Nanobody design against an Sm domain-containing protein from the TACK group

Target sequence: MWRIKLPKLPLAVLKSALNKKVRIKLKDNSTYEGQLIALDEYMNIALSDTIELDENNNPRVRWGITLIRGNNILWVEILE

Starting nanobody, numbered sequentially along the chain: EVQLVESGGGLVQAGGSLRLSCAASGFTFSNYIMTWYRQAPGKEREWVAAIFTSGTTNYADSVKGRFTISRDNSKNTVYLQMNSLKPEDTAVYYCNVIGFDPGGNLEQYWGQGTQVTVSS

Predicted starting complex, target first:
């Protein structure tokens, strides 16, 4: 499991994860998992097939496509 | 109020082309993604193409190389150029936007759809 902490994450590394499944932890302790389909220079991220995970990493809510504000991201894990 | 209005659908023969438009009004999102979805009879709605505020685009594998999503920010309009159309592209095409309002809240809106029919 490889996790990259923002804001030290190089944009090029995150761009290499386009179209891959990622897990994202937010600063409010929520966790999301989905396919990375878009990002911008401020690390705002769009995911498809997004699920919100509970504290045991079990699916809680399915969101479809969603948008995550970069300044709320604690870390990103590239799952493949 | 937010409105998304799709247009440009119609009947076309296989191998033909169509250009869909999605005119958006009534929102001032700082960051957003606009997405084309489609739903064929008896099937679940599937995403087709998406364009983010940055201009970054992405496509479902089934349409890569044939469809192009683009944006005209001056008209707040997103386009889907559909080339080399196949009968399996027959569906209602929906425009979707997800973005942050000025207060930072995440909002989502759907258009009512436009029919695309590709005959063999």
């Amino acid at each position: 499991m490889w996790r990259i902490k923002l804001p030290k994450l190089p944009l090029a590394v995150l761009k290499s994860a386009l179209n891959k499944k990622v897990r994202i932890k937010l600063k409010d302790n929520s966790t999301y998992e989905g396919q990375l389909i878009a990002l911008d220079e401020y690390m705002n991220i769009a995911l498809s097939d997004t699920i919100e995970l509970d504290e045991n990493n079990n699916p809680r809510v399915r969101w479809g496509i969603t948008l995550i504000r970069g300044n709320n991201i604690l870390w990103v894990e590239i799952l493949e | 109020e937010v409105q998304l209005v799709e247009s440009g659908g119609g009947l076309v023969q296989a191998g033909g082309s169509l250009r869909l438009s999605c005119a958006a009004s009534g929102f001032t999102f700082s960051n957003y993604i606009m997405t084309w979805y489609r739903q064929a009879p008896g099937k679940e709605r599937e995403w087709v193409a998406a364009i983010f505020t940055s201009g970054t685009t992405n496509y479902a594998d089934s349409v890569k190389g044939r469809f192009t999503i683009s944006r005209d920010n001056s008209k707040n309009t997103v386009y889907l150029q559909m080339n080399s159309l196949k009968p399996e592209d027959t569906a209602v095409y929906y425009c979707n936007v997800i973005g942050f309002d000025p207060g930072g809240n995440l909002e989502q809106y759907w258009g009512q759809g436009t029919q695309v029919t590709v005959s063999s």

All structures and binding outcomes here are computed predictions, and none comes from an experiment.

Under S54D and F100Y, predicted binding to the target is far worse. In the starting nanobody, which remains the template, S54 in CDR2 hydrogen-bonds to the backbone of target L39 and rests against D40, while F100 in CDR3 lies on target L67 and R69. The mutant cannot be placed reliably, so its contacts offer no explanation.

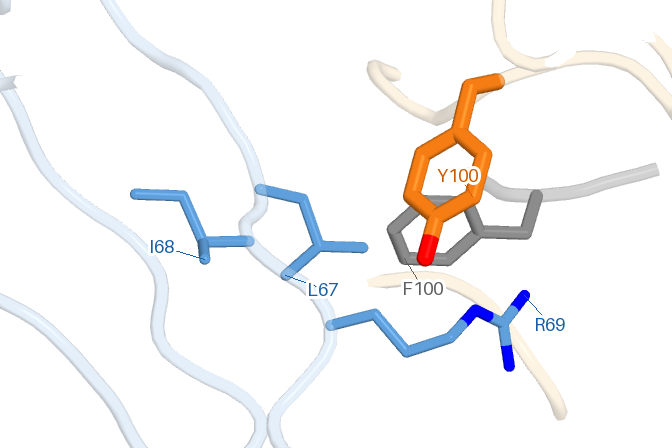
F100Y overlaid on the template pose near target L67, I68 and R69, with the old side chain gray, the new one orange and target residues blue. Throughout, dashed lines are the polar contacts of just the one model drawn; some don't hold up in repeat predictions, and the text doesn't count them.

S54D with Q108N is predicted to be strongly unfavorable for binding, again without a dependable pose. Binder Q108 has no stable target contact to lose, so suspicion falls on the carboxylate introduced beside target D40.

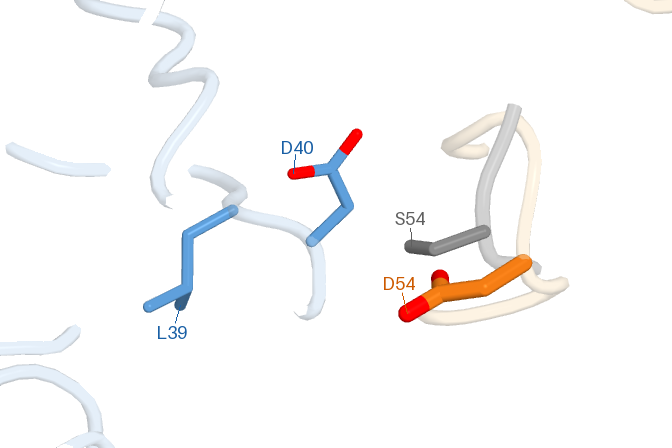
S54D overlaid on the template pose beside target L39 and D40.

For S54D, T56S and F100Y, expected affinity is severely compromised, and the pose is uncertain. T56S removes a methyl group from a residue that touches target A38. S54D is common to these mutants and may be poorly tolerated in the starting template, though it is never tested alone.

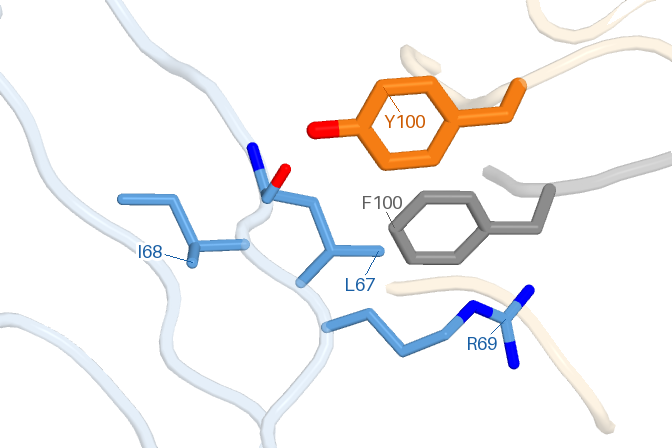
F100Y overlaid on the template pose by target L67, I68 and R69.

Under I33V, F52M and F100Y, modelled binding is better, and this mutant becomes the template. Binder Y100 keeps the packing against target L67 and R69 and adds a hydrogen bond to the L67 backbone. The flexible M52 covers target A38, L39, D40 and N44 as the phenylalanine does, but gives up L67. In CDR1, V33 meets target A46 in place of I37 and I65. Elsewhere, binder D61 and the Y59 backbone gain hydrogen bonds to target N19, and N58 reaches target L18, while T35 and W47 lose target I65. The interface seems to resettle, and no single mutation can take the credit.

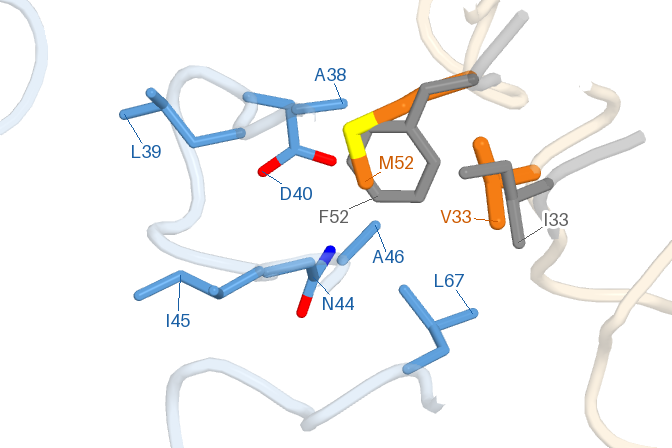
F52M and I33V among target A38, L39, D40, N44, A46 and L67.

The combination of F29Y, S54D, Y59F and Q108N is predicted to be favorable for binding, and all are carried forward. Binder S54 by now only grazes target D40 and E41, whereas D54 presses against D40 and hydrogen-bonds to the E41 backbone. In this altered setting, that bond may offset the nearby like charges. Binder residue 29 still has no steady contact, 59 keeps its backbone bond to target N19, and 108 still just brushes target I65. Binder T35 regains I65 as W110 loses it.

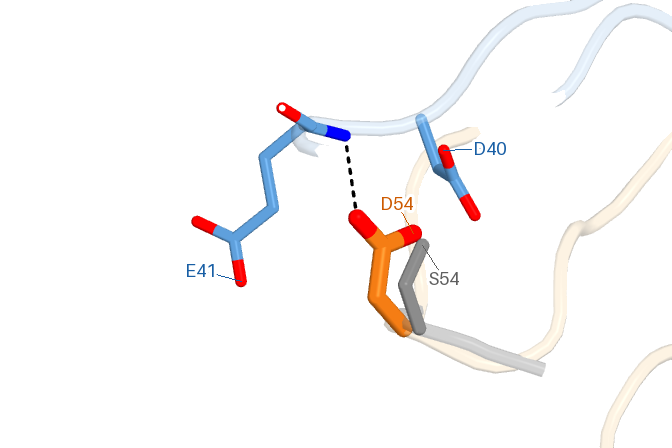
S54D beside target D40 and E41.

With T56S and Y100N, expected affinity is essentially unaltered, and the template stays. Binder residue 56 trades a hydrogen bond to the target L39 backbone for packing on D40. N100 loses the tyrosine's backbone bond and only skims target L67 and R69, while binder M52 picks up L67. Either the ring is dispensable here or other changes compensate for it.

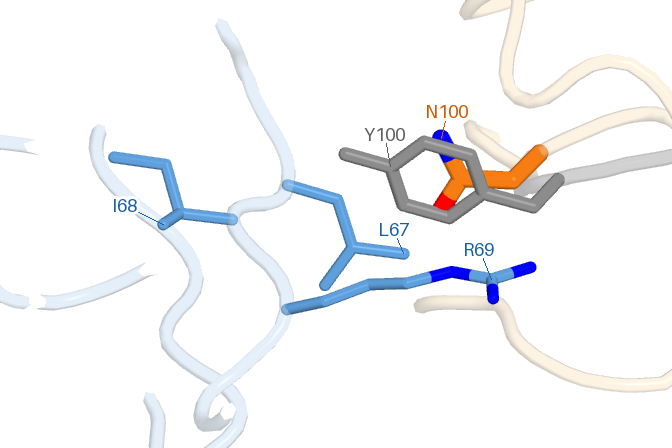
Y100N beside target L67, I68 and R69.

Under Y32W, N58Q and Y100L, computed binding is far worse, with no trustworthy pose. In the template, N58 fits against target L18 and I37 and hydrogen-bonds to N19 and the I37 backbone. Glutamine's extra methylene could push the amide out of register. The bulkier W32 and the loss of the binder's Y100 ring may also contribute.

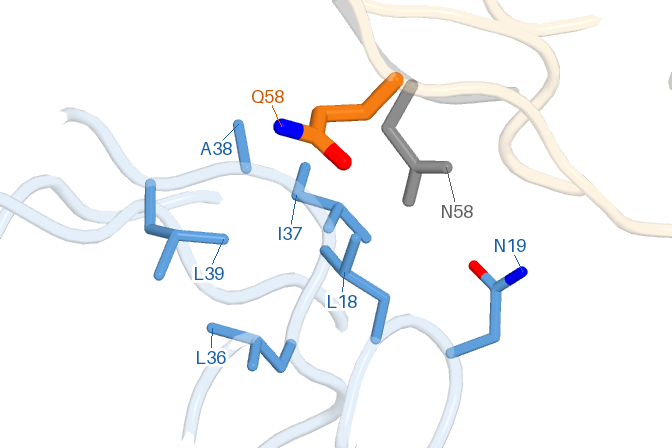
N58Q near target L18, N19 and I37.

N31F with M52F is predicted to be highly unfavorable for binding. Binder F31 turns light contact into packing on target N44 and L67. F52 keeps target A38 and L39 but exchanges D40 and N44 for L67. Meanwhile V33 loses target A46, and D54 loses target D40 and E41. The rings may crowd each other around L67 and lift their neighbors off the surface.

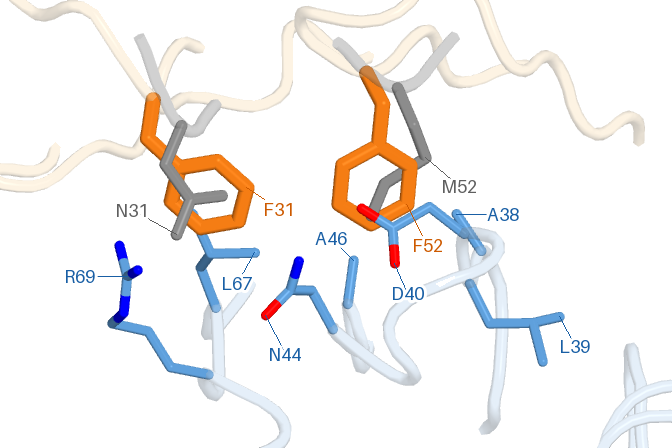
M52F and N31F among target A38, L39, D40, N44 and L67.

For V33K, M52Y, Y100F and P102S, modelled affinity is badly compromised, and no reliable pose emerges. Template V33 sits against the nonpolar target residues A46 and L67, probably a poor place to bury a lysine. The mutant also puts a ring back at position 52 and removes the hydroxyl at 100, so the cause is unresolved.

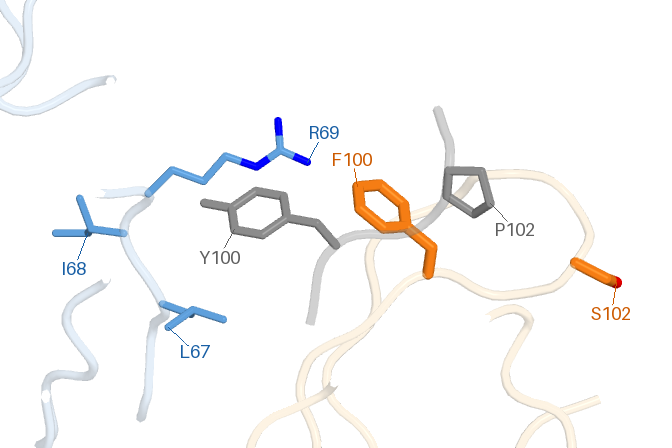
Y100F and P102S overlaid on the template pose near target L67, I68 and R69.

Under D54R, Y100W and G104Q, predicted binding is far worse, and the binder has no settled placement. Arginine looks complementary to target D40 and E41, but it may not reproduce the short aspartate's bond to the backbone. Binder W100 and Q104 also add bulk near target R69, which could mask any benefit from charge.

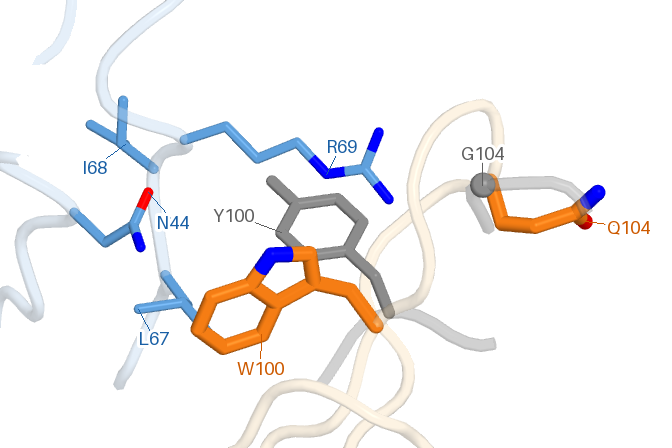
Y100W and G104Q overlaid on the template pose near target N44, L67 and R69.

Together, D54H, T56L and L106Y are computed to be very unfavorable for binding. Binder H54 leaves target D40 and E41 for Y42, and L56 packs against target L39 and D40 without the threonine's hydrogen bond. Y106 gains a bond to the target I65 backbone, but this apparently cannot make up for the polar contacts lost in CDR2.

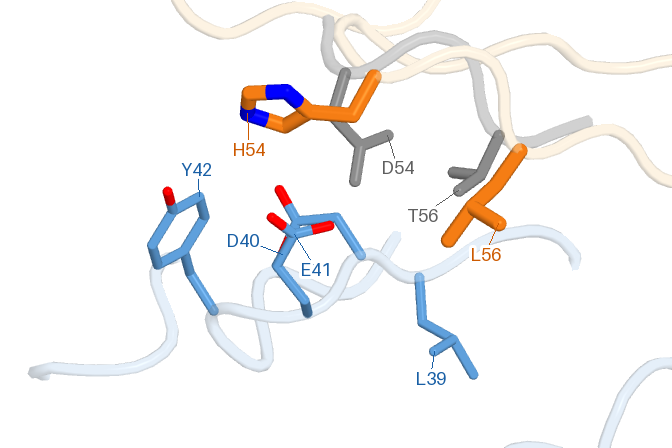
D54H and T56L beside target L39, D40, E41 and Y42.

With N96R and I98G, expected affinity is sharply compromised, and the pose shifts. Glycine removes the side chain that rests on target I65 and T66, and binder R96 settles against target W63. M52 loses target L39 and N44, and Y100 loses its bond to target L67. I98 may help hold the binder in register, although the long arginine could also drive the movement.

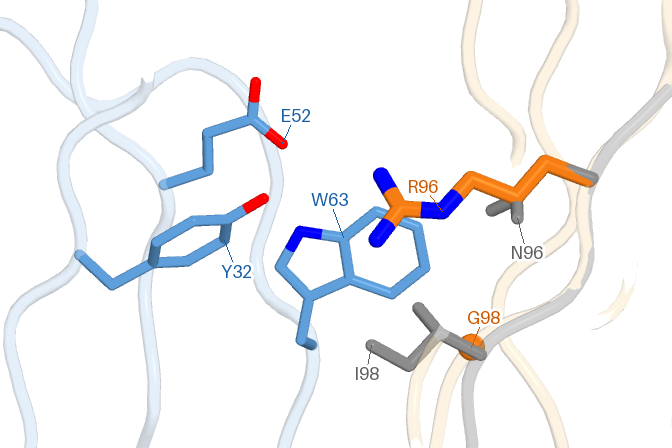
I98G and N96R near target Y32, E52 and W63, with the old binder overlaid on the new pose.

Under N31S, N58D and Y100W, modelled binding is far worse, with no credible pose. Aspartate keeps the size of binder N58 but lacks its amide donor, which probably supplies the bond to the target I37 backbone. Template N31 only brushes the target, but W100 appears again in a poor mutant and may share the blame.

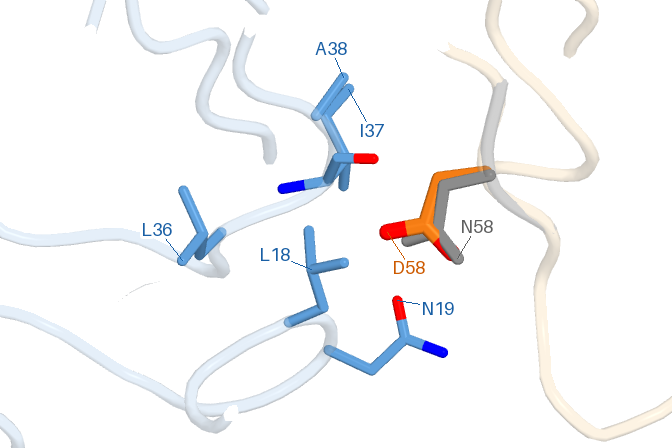
N58D overlaid on the template pose near target L18, N19 and I37.

T56S with P102S is predicted to be favorable for binding, and the pair joins the template. Binder S56 gives up the hydrogen bond to target L39 and only lightly touches L39 and D40. Position 102 has no steady contact before or after. The contacts do not explain the gain, though replacing proline might let CDR3 relax.

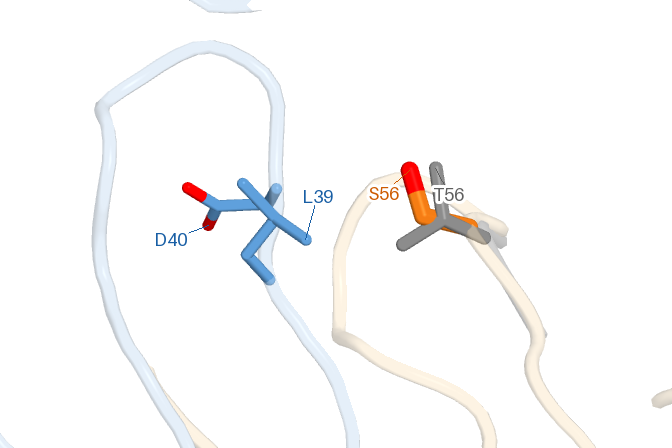
T56S beside target L39 and D40.

For Y32P and I98F, computed affinity is greatly compromised, and the binder moves. F98 leaves target I65 and T66 for L39, D40, N44, A46 and L67, while M52 loses target L39 and D40 and V33 loses target A46. The ring appears to compete for the patch those residues occupy. Binder P32 loses a faint contact with target L67 and may also distort CDR1.

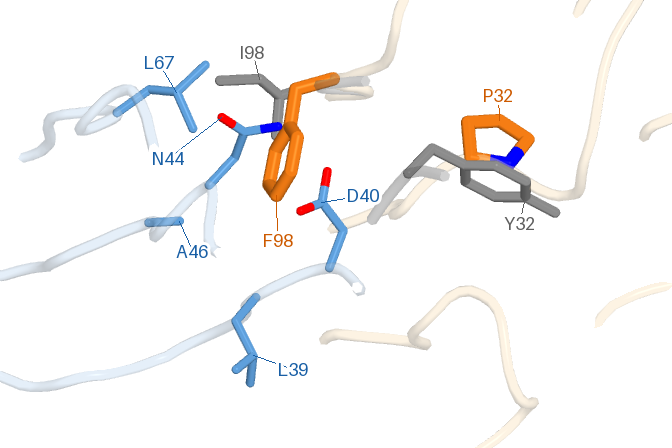
I98F and Y32P near target L39, D40, N44, A46 and L67, with the old binder overlaid on the new pose.

Under F59I, G99N and L106E, predicted binding is worse. Binder I59 retains the backbone bond to target N19, N99 loses a glancing contact with target L67, and E106 skims target I65, T66 and L67. Binder V33 and M52 even gain packing on L67, so the contacts give no clear cause. A charge beside this largely nonpolar strand is one possibility.

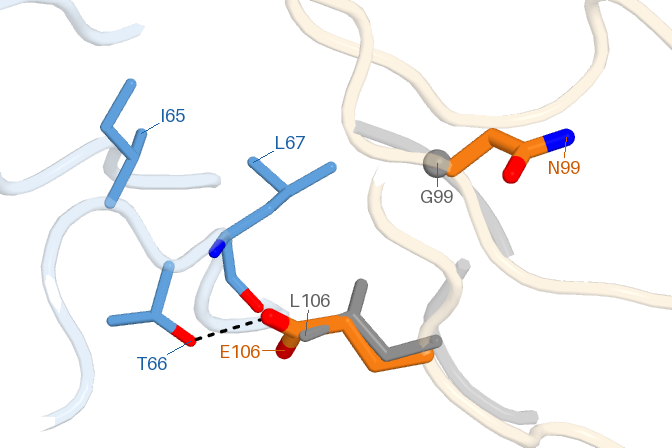
L106E and G99N beside target I65, T66 and L67.

M52V with N108E is expected to be strongly unfavorable for binding. Binder V52 keeps target D40 but loses A38, L39 and N44. Residue 108 still only grazes target I65, which binder W110 regains. Valine's short reach is the likelier cause, though the added charge is not tested separately.

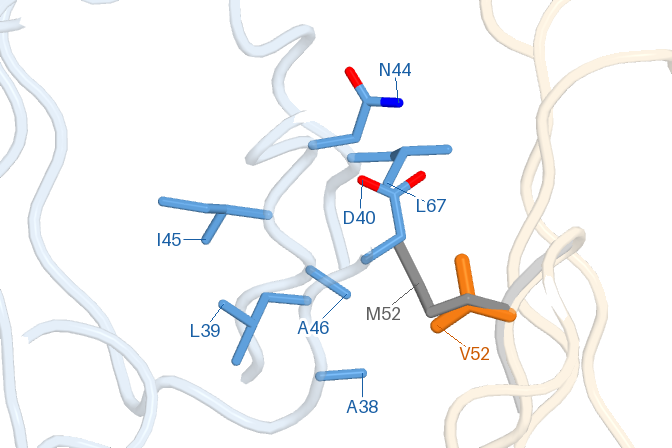
M52V among target A38, L39, D40 and N44.

The best design is the template that takes up T56S and P102S, having already acquired F29Y, I33V, F52M, S54D, Y59F, F100Y and Q108N. It is predicted to bind far better than the starting nanobody, with a confidently modelled interface.

Final sequence: EVQLVESGGGLVQAGGSLRLSCAASGFTYSNYVMTWYRQAPGKEREWVAAIMTDGSTNFADSVKGRFTISRDNSKNTVYLQMNSLKPEDTAVYYCNVIGYDSGGNLENYWGQGTQVTVSS

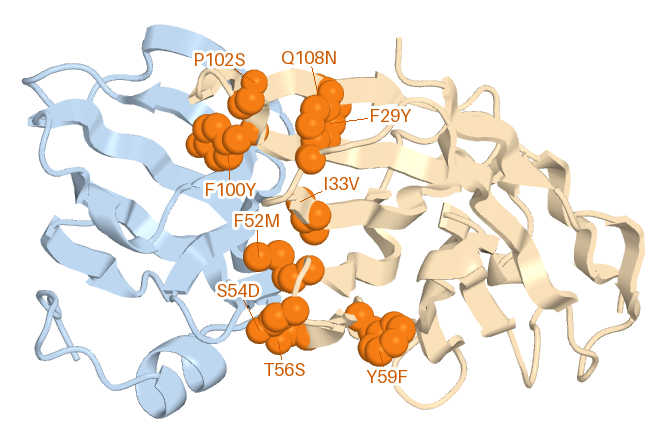
The final complex, with the target pale blue, the binder pale orange and side chains that differ from the start as orange spheres.

The predictions favor a binder that covers the target's strands with moderately sized nonpolar side chains and hydrogen-bonds to its exposed backbone. At the center, they favor a long, flexible methionine at 52 across target A38, L39, D40 and N44, with a small valine at 33 on target A46. Binder I98 covers target I65 and T66, supported by T35 and Y37 on I65, while binder W47 lies against target N19 and I37.

Among polar contacts, they favor asparagine at 58 for target N19 and the I37 backbone, with binder D61 and the F59 backbone also engaging N19. Tyrosine at 100 combines packing with a bond to the target L67 backbone, although asparagine is tolerated alongside T56S. Aspartate at 54 bonds to the target E41 backbone despite its charge, but fares well only in designs carrying V33 and M52. Serines at 56 and 102 are favored as a pair.

The predictions argue against a ring or a short branched side chain at binder position 52, lysine at 33, glutamine or aspartate at 58, glycine or phenylalanine at 98, and tryptophan at 100. They also give no support to answering the target's acidic D40 and E41 with arginine or histidine at 54. Each of these cautions is inferred from mutants that carry several changes at once.